Scientist: The surface this nanobody covers is a patch of strands and loops that mixes aromatic, aliphatic and acidic side chains. It belongs to a DUF6385 domain-containing protein from Actinomycetes.

The target sequence is: MLNSATTLVERRTVLTAEYGTHPYEAGWASEALFFVRTNGEHPELTITPQVSPDGIDWVDHGPSITLAASEELAKLGMTHFGTWIRLHLSGASADESATIFVHLALKG

The starting nanobody is: EVQLVESGGGLVQPGRSLTLSCAASGFTVENDWLGWYRQAPGKQRELVAAIVREKTHLADSVKGRFTISRDNAKNSIYLQMNSLRPEDTALYYCAAYVSSDGEAYWGQGTQVTVSS

A model of the two together, with the target as the first chain:
């Protein structure tokens, strides 16, 4: 029997620097799909999927994607991630902040 | 119902110490990911420290000054903050990923103000 889940990982989180999203333990799932939505003006964001064996030490897990300043929604899929997953976001600064929502959909 | 309740914040002078506490209910802290975030006005929320099982993490900005610990009997985690600086002023939040229901939880926050 296949299982699925969705959750809001980041609710109205303001970025002014590099940021790693709240860790999520997805060891039961085989597929993950993140959505990053912005609210208001924002700079171009680089979004990198990351994985961890313990929820503390993170390594990149595949290519980054870009959310252009003209876009308000991006998606990023992950497979073969093992247990802990998150997104790392860069591109925001004190002068050019971003407000984000991050959703995560998992299938097992 | 899962709850995280922070306490121990306050106004302190630079160089002094504080201990923050986070009492958890609705799950046990022993095996779950828990951490402390902080957020100053107009700034991004920052992960300060995290603990899961035997492993801990401290942000570079607080290494050598802060420690994180867990007391399984009290179902709580703590942030020991030594040598406090004005830049440590922030609202400090306890956070957890609760494995039994697969969800992230956040506390209400406790204010720490470091000022002469």
């Amino acid at each position: 029997m296949l299982n699925s889940a969705t959750t809001l990982v980041e609710r109205r989180t303001v970025l002014t620097a590099e940021y790693g999203t709240h860790p999520y333990e997805a060891g039961w799932a085989s597929e993950a799909l993140f959505f990053v939505r912005t609210n208001g003006e924002h700079p171009e964001l680089t979004i990198t999927p990351q994985v961890s064996p313990d929820g503390i030490d993170w390594v990149d897990h595949g290519p980054s994607i870009t959310l252009a300043a003209s876009e308000e929604l991006a998606k990023l899929g992950m497979t073969h991630f093992g247990t802990w997953i998150r997104l790392h976001l860069s591109g925001a600064s004190a002068d050019e902040s971003a407000t984000i929502f991050v959703h995560l959909a998992l299938k097992g | 119902e899962v709850q995280l309740v922070e306490s121990g914040g306050g106004l302190v002078q630079p160089g002094r110490s504080l201990t923050l506490s986070c009492a958890a209910s609705g799950f046990t802290v022993e095996n779950d990911w828990l951490g402390w975030y902080r957020q100053a006005p107009g700034k991004q929320r920052e992960l300060v420290a995290a603990i899961v099982r035997e492993k801990t993490h401290l942000a570079d900005s607080v290494k050598g000054r802060f420690t994180i610990s867990r007391d399984n009997a009290k179902n709580s985690i703590y942030l020991q903050m030594n040598s406090l600086r004005p830049e440590d002023t922030a609202l400090y939040y306890c956070a957890a990923y609760v494995s039994s229901d697969g969800e992230a939880y956040w506390g209400q926050g406790t204010q720490v103000t470091v000022s002469s």

Colleague: Every structure and binding effect we discuss comes from a model's prediction of the interface, with nothing measured. Residues are numbered sequentially along each chain, without an antibody numbering scheme.

Scientist: The binder's Trp33, in CDR1, rests against target His22, Pro23, Gly55 and Trp84 and hydrogen-bonds to the Gly55 backbone. Does W33Q sacrifice binding strength?

Colleague: Yes, predicted strength falls sharply, and the model cannot place the mutant reliably. Glutamine is probably too polar for this ring-lined patch.

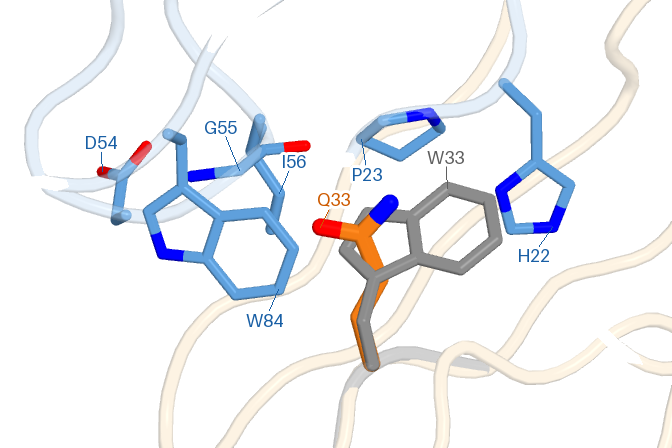
W33Q is overlaid on the earlier pose, with the old side chain gray, the new one orange, and target residues including His22, Pro23 and Trp84 blue. In every panel, a dashed line is a polar contact in that particular model; only those that persist from model to model count as bonds in the text.

Scientist: Lys55 in CDR2 lies against target Asp54 and Ile56 and forms salt bridges with Asp54 and Asp57. Would K55N make binding worse or better?

Colleague: Far worse, in the prediction, with no dependable binding arrangement. Asparagine is short and neutral, so it likely forfeits the attraction to those aspartates.

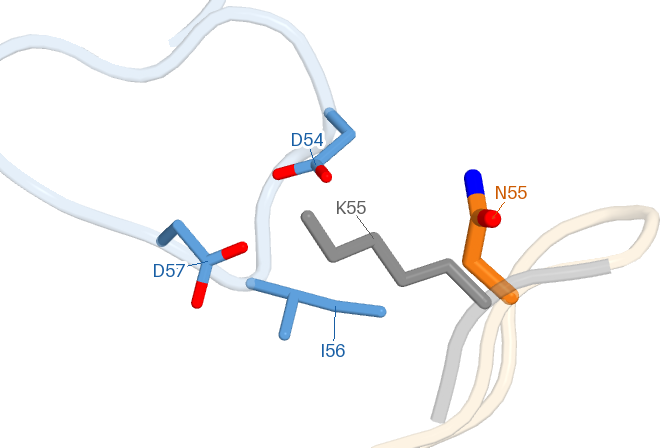
K55N is shown with target Asp54, Ile56 and Asp57.

Scientist: Consider V52G, at a CDR2 valine that touches target Ile56. Does it raise, lower or preserve binding?

Colleague: It greatly lowers predicted binding and leaves the docking uncertain. Glycine may both remove hydrophobic cover from Ile56 and loosen the binder's loop.

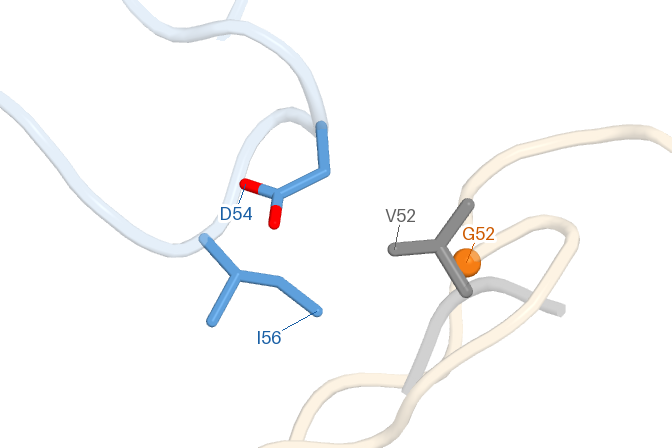
V52G is shown beside target Asp54 and Ile56.

Scientist: His57 in CDR2 also meets target Ile56. Does H57W sacrifice strength?

Colleague: No, computed strength is about the same. Tryptophan still leans on Ile56, and its larger ring apparently adds little. The starting sequence remains the best design so far.

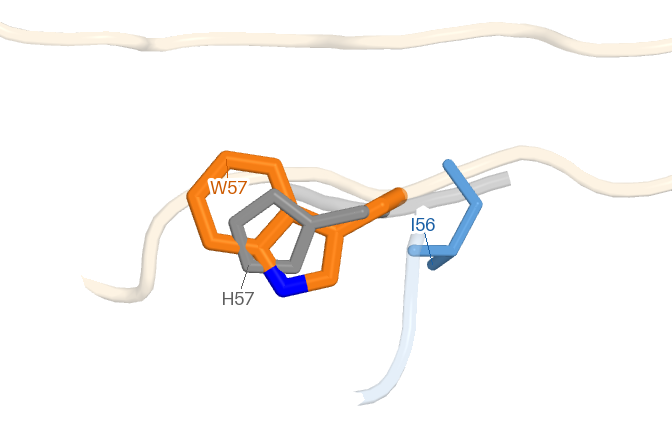
H57W is shown next to target Ile56.

Scientist: Ala104 in CDR3 sits against target His22. Hypothetically, would A104R make this binder worse or better?

Colleague: Worse, by prediction. A long, charged side chain may be hard to fit there, though the mutant's placement is too uncertain to tell.

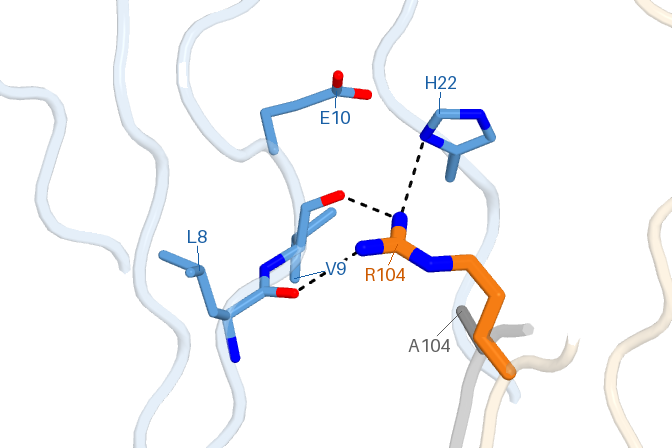
A104R is shown with target Leu8, Val9, Glu10 and His22.

Scientist: Consider Y97F. This CDR3 tyrosine contacts target Tyr24, Glu25 and Trp84 and hydrogen-bonds to the Glu25 backbone. Does binding rise, fall or hold?

Colleague: Predicted binding rises greatly, making this the best design so far. Phenylalanine keeps the same packing partners without the hydrogen bond. Perhaps that bond never repays the cost of taking the hydroxyl out of water.

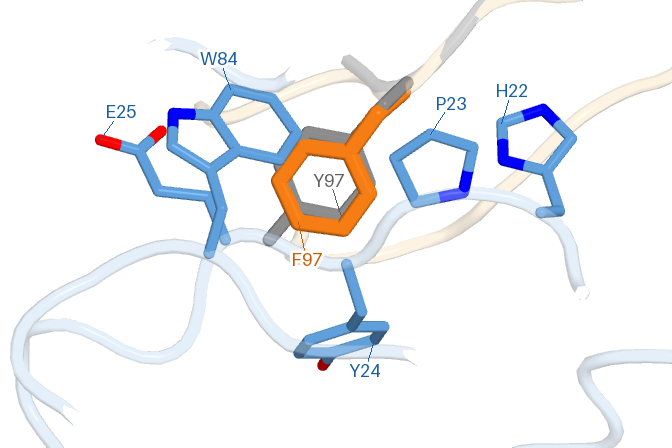
Y97F is shown among target residues including Tyr24, Glu25 and Trp84.

Scientist: With Phe97 carried forward, does K55E sacrifice strength? It replaces the binder lysine paired with target Asp54 and Asp57.

Colleague: Yes, a great deal of predicted strength is lost, and no convincing complex emerges. The aspartates probably repel glutamate's negative charge.

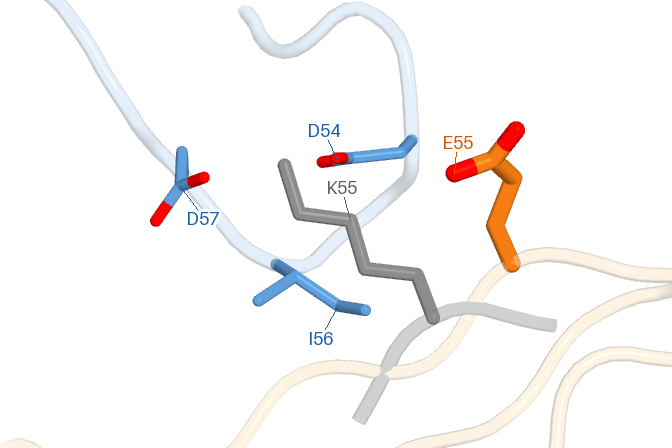
K55E is shown with target Asp54, Ile56 and Asp57.

Scientist: Would K55N, at that same salt-bridging lysine, be worse or better now that the binder has Phe97?

Colleague: Worse, as modelled. Asparagine only grazes target Asp54 and Ile56, and the missing salt bridges likely explain the drop. Elsewhere, binder Arg45 loses its hydrogen bond to target Tyr19.

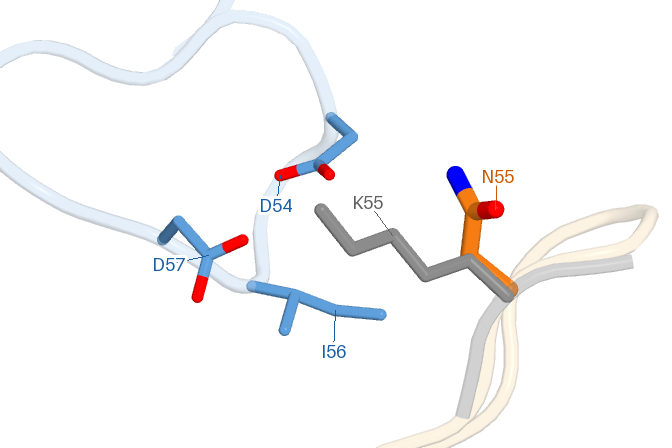
K55N is shown near target Asp54, Ile56 and Asp57.

Scientist: Consider W33N, at the binder tryptophan covering target His22, Pro23, Gly55 and Trp84. Does it raise, lower or preserve binding?

Colleague: It lowers computed binding steeply, with no trustworthy fit. Like glutamine, asparagine offers a polar amide where the target seems to favor a nonpolar surface.

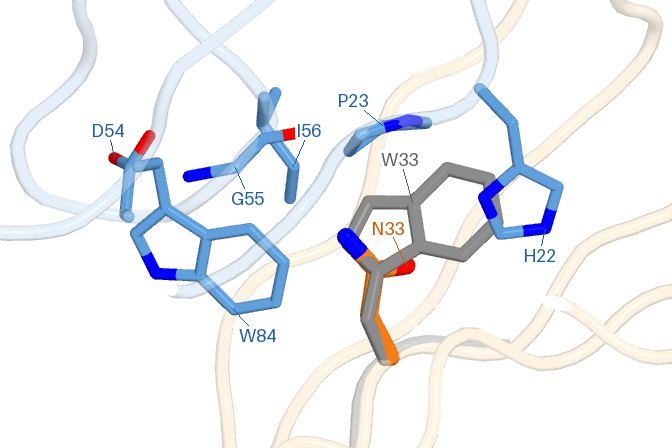
W33N is overlaid on the earlier pose near target His22, Pro23, Gly55 and Trp84.

Scientist: Gly102 in CDR3 hydrogen-bonds through its backbone to target Tyr24. Does G102R sacrifice strength?

Colleague: No, predicted strength improves, so Arg102 joins Phe97 in the best design so far. The backbone bond stays, and arginine now lies against target Trp28. That added packing probably helps, possibly through attraction between the positive charge and the aromatic ring.

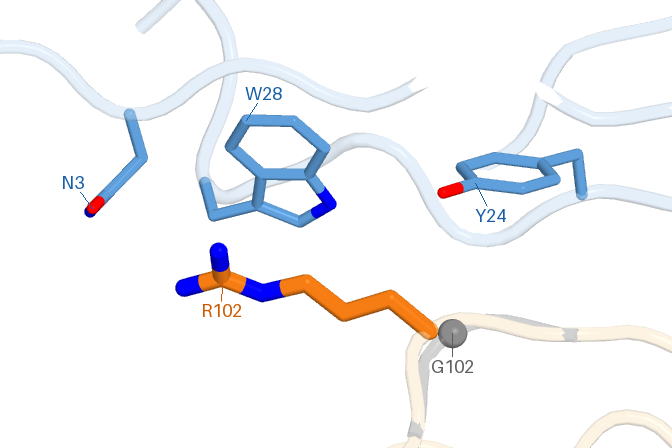
G102R is shown with target Asn3, Tyr24 and Trp28.

Scientist: Ala96 in CDR3 just brushes target His22. Would A96L make binding worse or better?

Colleague: Worse, the model predicts. Leucine's contact with His22 is still marginal, so the contacts don't explain the loss. Its bulk might disturb the base of the binder's loop.

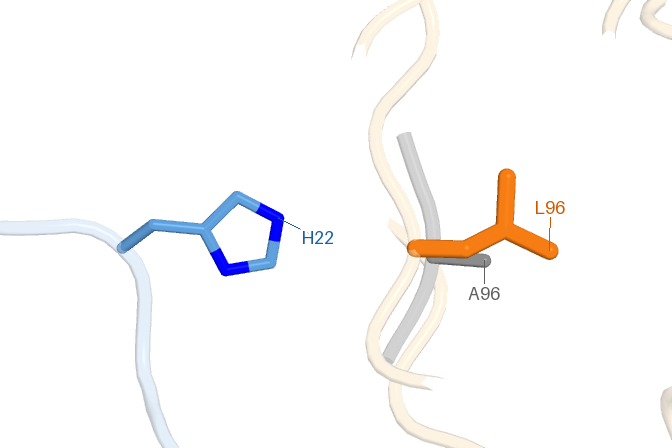
A96L is shown beside target His22.

Scientist: Consider K55P, at the binder lysine that touches target Ile56 and pairs with Asp54 and Asp57. What happens to binding?

Colleague: It is predicted to fall a long way. Proline retains only a faint contact with Ile56. It cannot form salt bridges, and its rigid backbone may also distort CDR2.

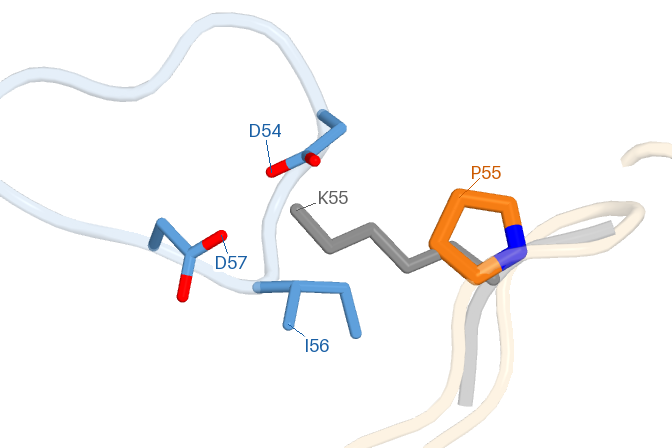
K55P is shown with target Asp54, Ile56 and Asp57.

Scientist: Binder Arg102 rests on target Trp28 and bonds through its backbone to target Tyr24. Does R102Y sacrifice strength?

Colleague: Yes, expected strength drops. Tyrosine keeps both interactions, and binder Gln44 even gains a backbone hydrogen bond to target Thr16, so the contacts give no clear reason. Arginine's charge or flexibility may matter.

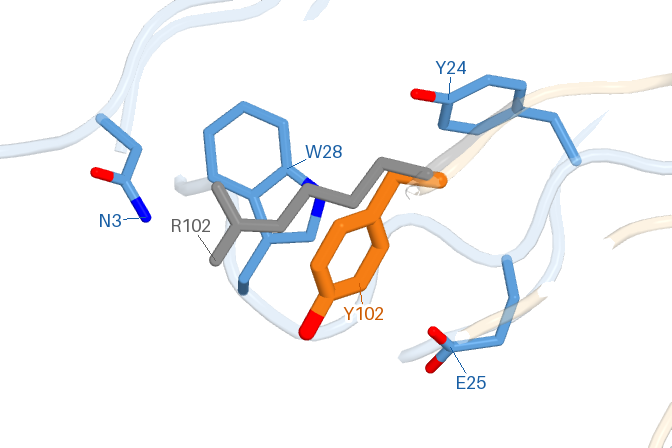
R102Y is shown with target Asn3, Tyr24, Glu25 and Trp28.

Scientist: Would W33V be worse or better, with valine replacing the binder tryptophan against target His22, Pro23, Gly55 and Trp84?

Colleague: Far worse in predicted binding, and the mutant's position is unresolved. Valine is hydrophobic, but it is short and branches close to the backbone, so it may not reach the patch.

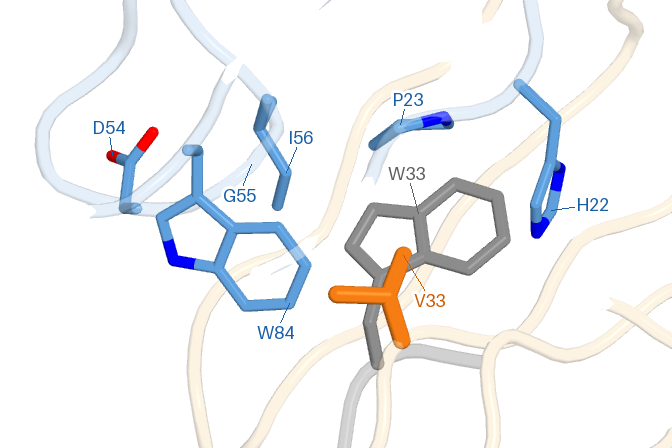
W33V is overlaid on the earlier pose near target His22, Pro23, Gly55 and Trp84.

Scientist: Consider A96S, at the binder alanine that skims target His22. Does it raise, lower or preserve binding?

Colleague: It roughly preserves modelled binding, and alanine stays. Serine's backbone makes a hydrogen bond to His22, apparently with little net benefit.

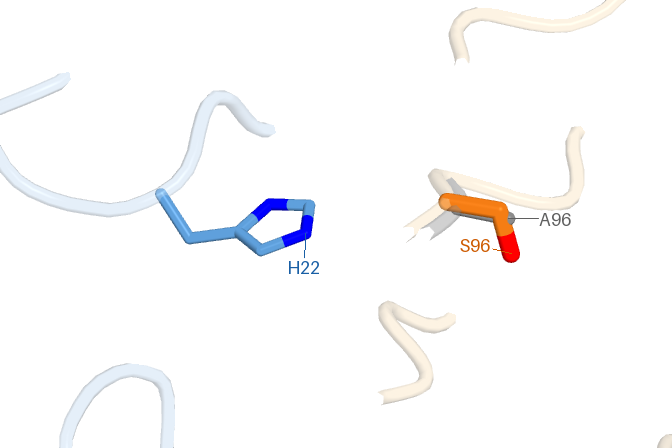
A96S is shown next to target His22.

Scientist: Does A96G sacrifice strength, by removing that alanine's methyl group near target His22?

Colleague: No, predicted strength is about level, and again alanine stays. Glycine also hardly meets His22, suggesting that the methyl contributes little to the interface.

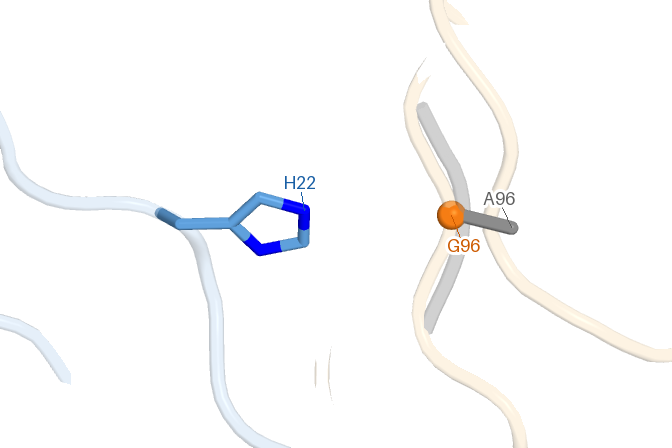
A96G is shown near target His22.

Scientist: Binder Phe97 nestles against target Tyr24, Glu25 and Trp84. Would F97S make binding worse or better?

Colleague: Worse, by the model's estimate. Serine hydrogen-bonds to target His22 and the Pro23 backbone and still touches Trp84, but the packing against Tyr24 and Glu25 goes. The new bonds seemingly cannot replace the ring's broad contact.

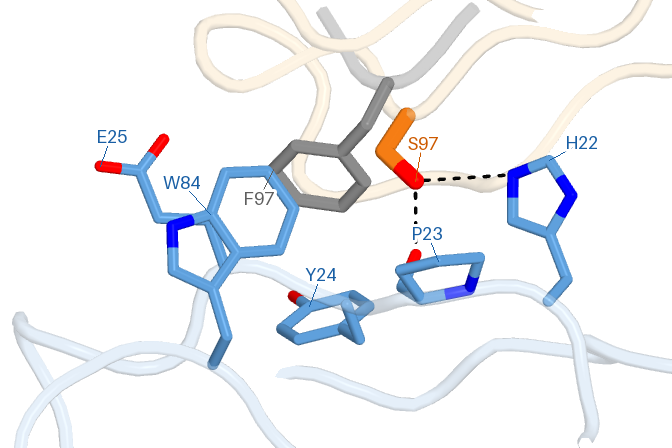
F97S is shown with target His22, Pro23, Tyr24, Glu25 and Trp84.

Scientist: Consider W33L, at the binder tryptophan that contacts target His22, Pro23, Gly55 and Trp84 and bonds to the Gly55 backbone. Does binding rise, fall or hold?

Colleague: Predicted binding rises, and Leu33 enters the best design so far. Leucine touches target Pro23, Gly55, Ile56 and Trp84, giving up His22 and the hydrogen bond. Binder Tyr37 now meets target His22, and binder Ala50 meets target Ile56. Meanwhile, binder Ala104 loses its His22 contact, and binder Arg45 its bond to target Thr13. Leucine is nonpolar and longer than valine, so it plausibly reaches the patch while letting its neighbors settle closer.

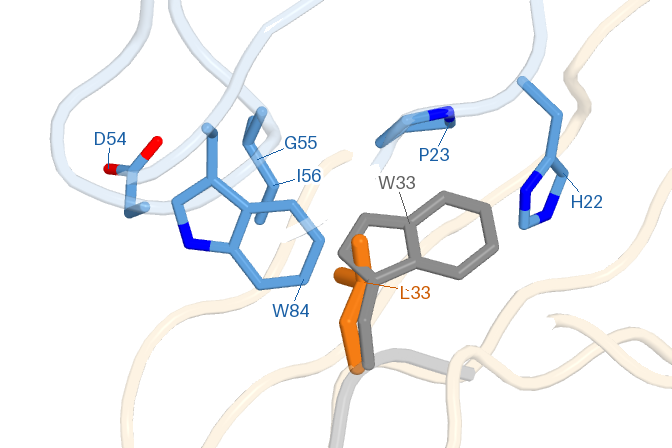
W33L is shown among target residues including Pro23, Gly55, Ile56 and Trp84.

Scientist: In that design, Ser99 of CDR3 makes only glancing contact with target Glu25. Does S99G sacrifice strength?

Colleague: Yes, computed strength drops sharply, and the model finds no reliable placement. So faint a contact doesn't explain that. Glycine may make CDR3 too flexible to hold its shape.

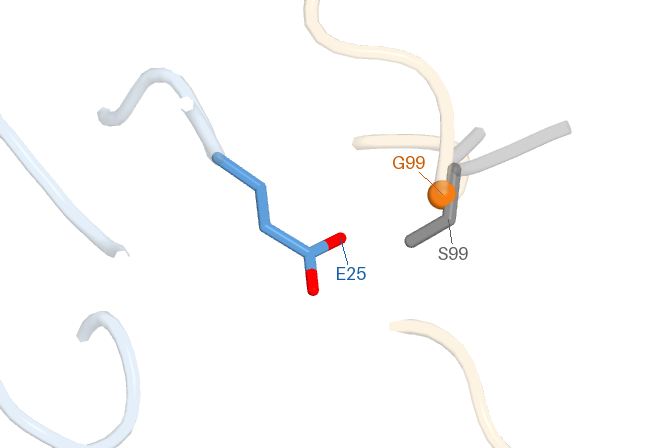
S99G is overlaid on the earlier pose beside target Glu25.

Scientist: Which design comes out best overall?

Colleague: The one with the substitutions Y97F, G102R and W33L. It is predicted to bind far better than the start, and its interface is modelled with confidence.

Its sequence is: EVQLVESGGGLVQPGRSLTLSCAASGFTVENDLLGWYRQAPGKQRELVAAIVREKTHLADSVKGRFTISRDNAKNSIYLQMNSLRPEDTALYYCAAFVSSDREAYWGQGTQVTVSS

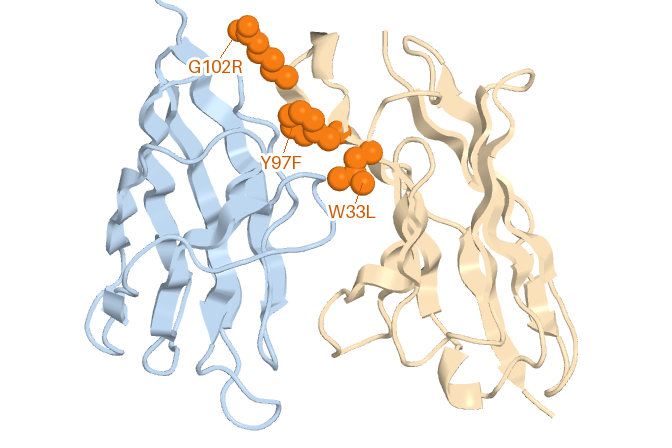
The whole final complex is shown with the target pale blue, the binder pale orange, and side chains that differ from the start as orange spheres.

Scientist: What does this target want from a binder?

Colleague: The predictions favor nonpolar side chains of suitable shape around target Trp84: leucine at binder position 33 and phenylalanine at 97. Each outdoes a residue that makes a hydrogen bond there. They also favor positive charges, with binder Lys55 pairing with target Asp54 and Asp57, and binder Arg102 lying on target Trp28.

Binder Ala50, Val52 and His57 cover target Ile56, with tryptophan tolerated at 57. The framework makes contacts too, though no substitution tests them: binder Tyr37 and Trp106 meet target His22, binder Gln44 bonds to the target backbone from Thr16 to Glu18, and binder Arg45 pairs with target Glu10.

In the binder, the predictions favor keeping positions 96 and 104 small. They argue against polar or short side chains at 33, serine at 97, tyrosine in place of Arg102, glycine at 52 or 99, and giving up the positive charge at 55.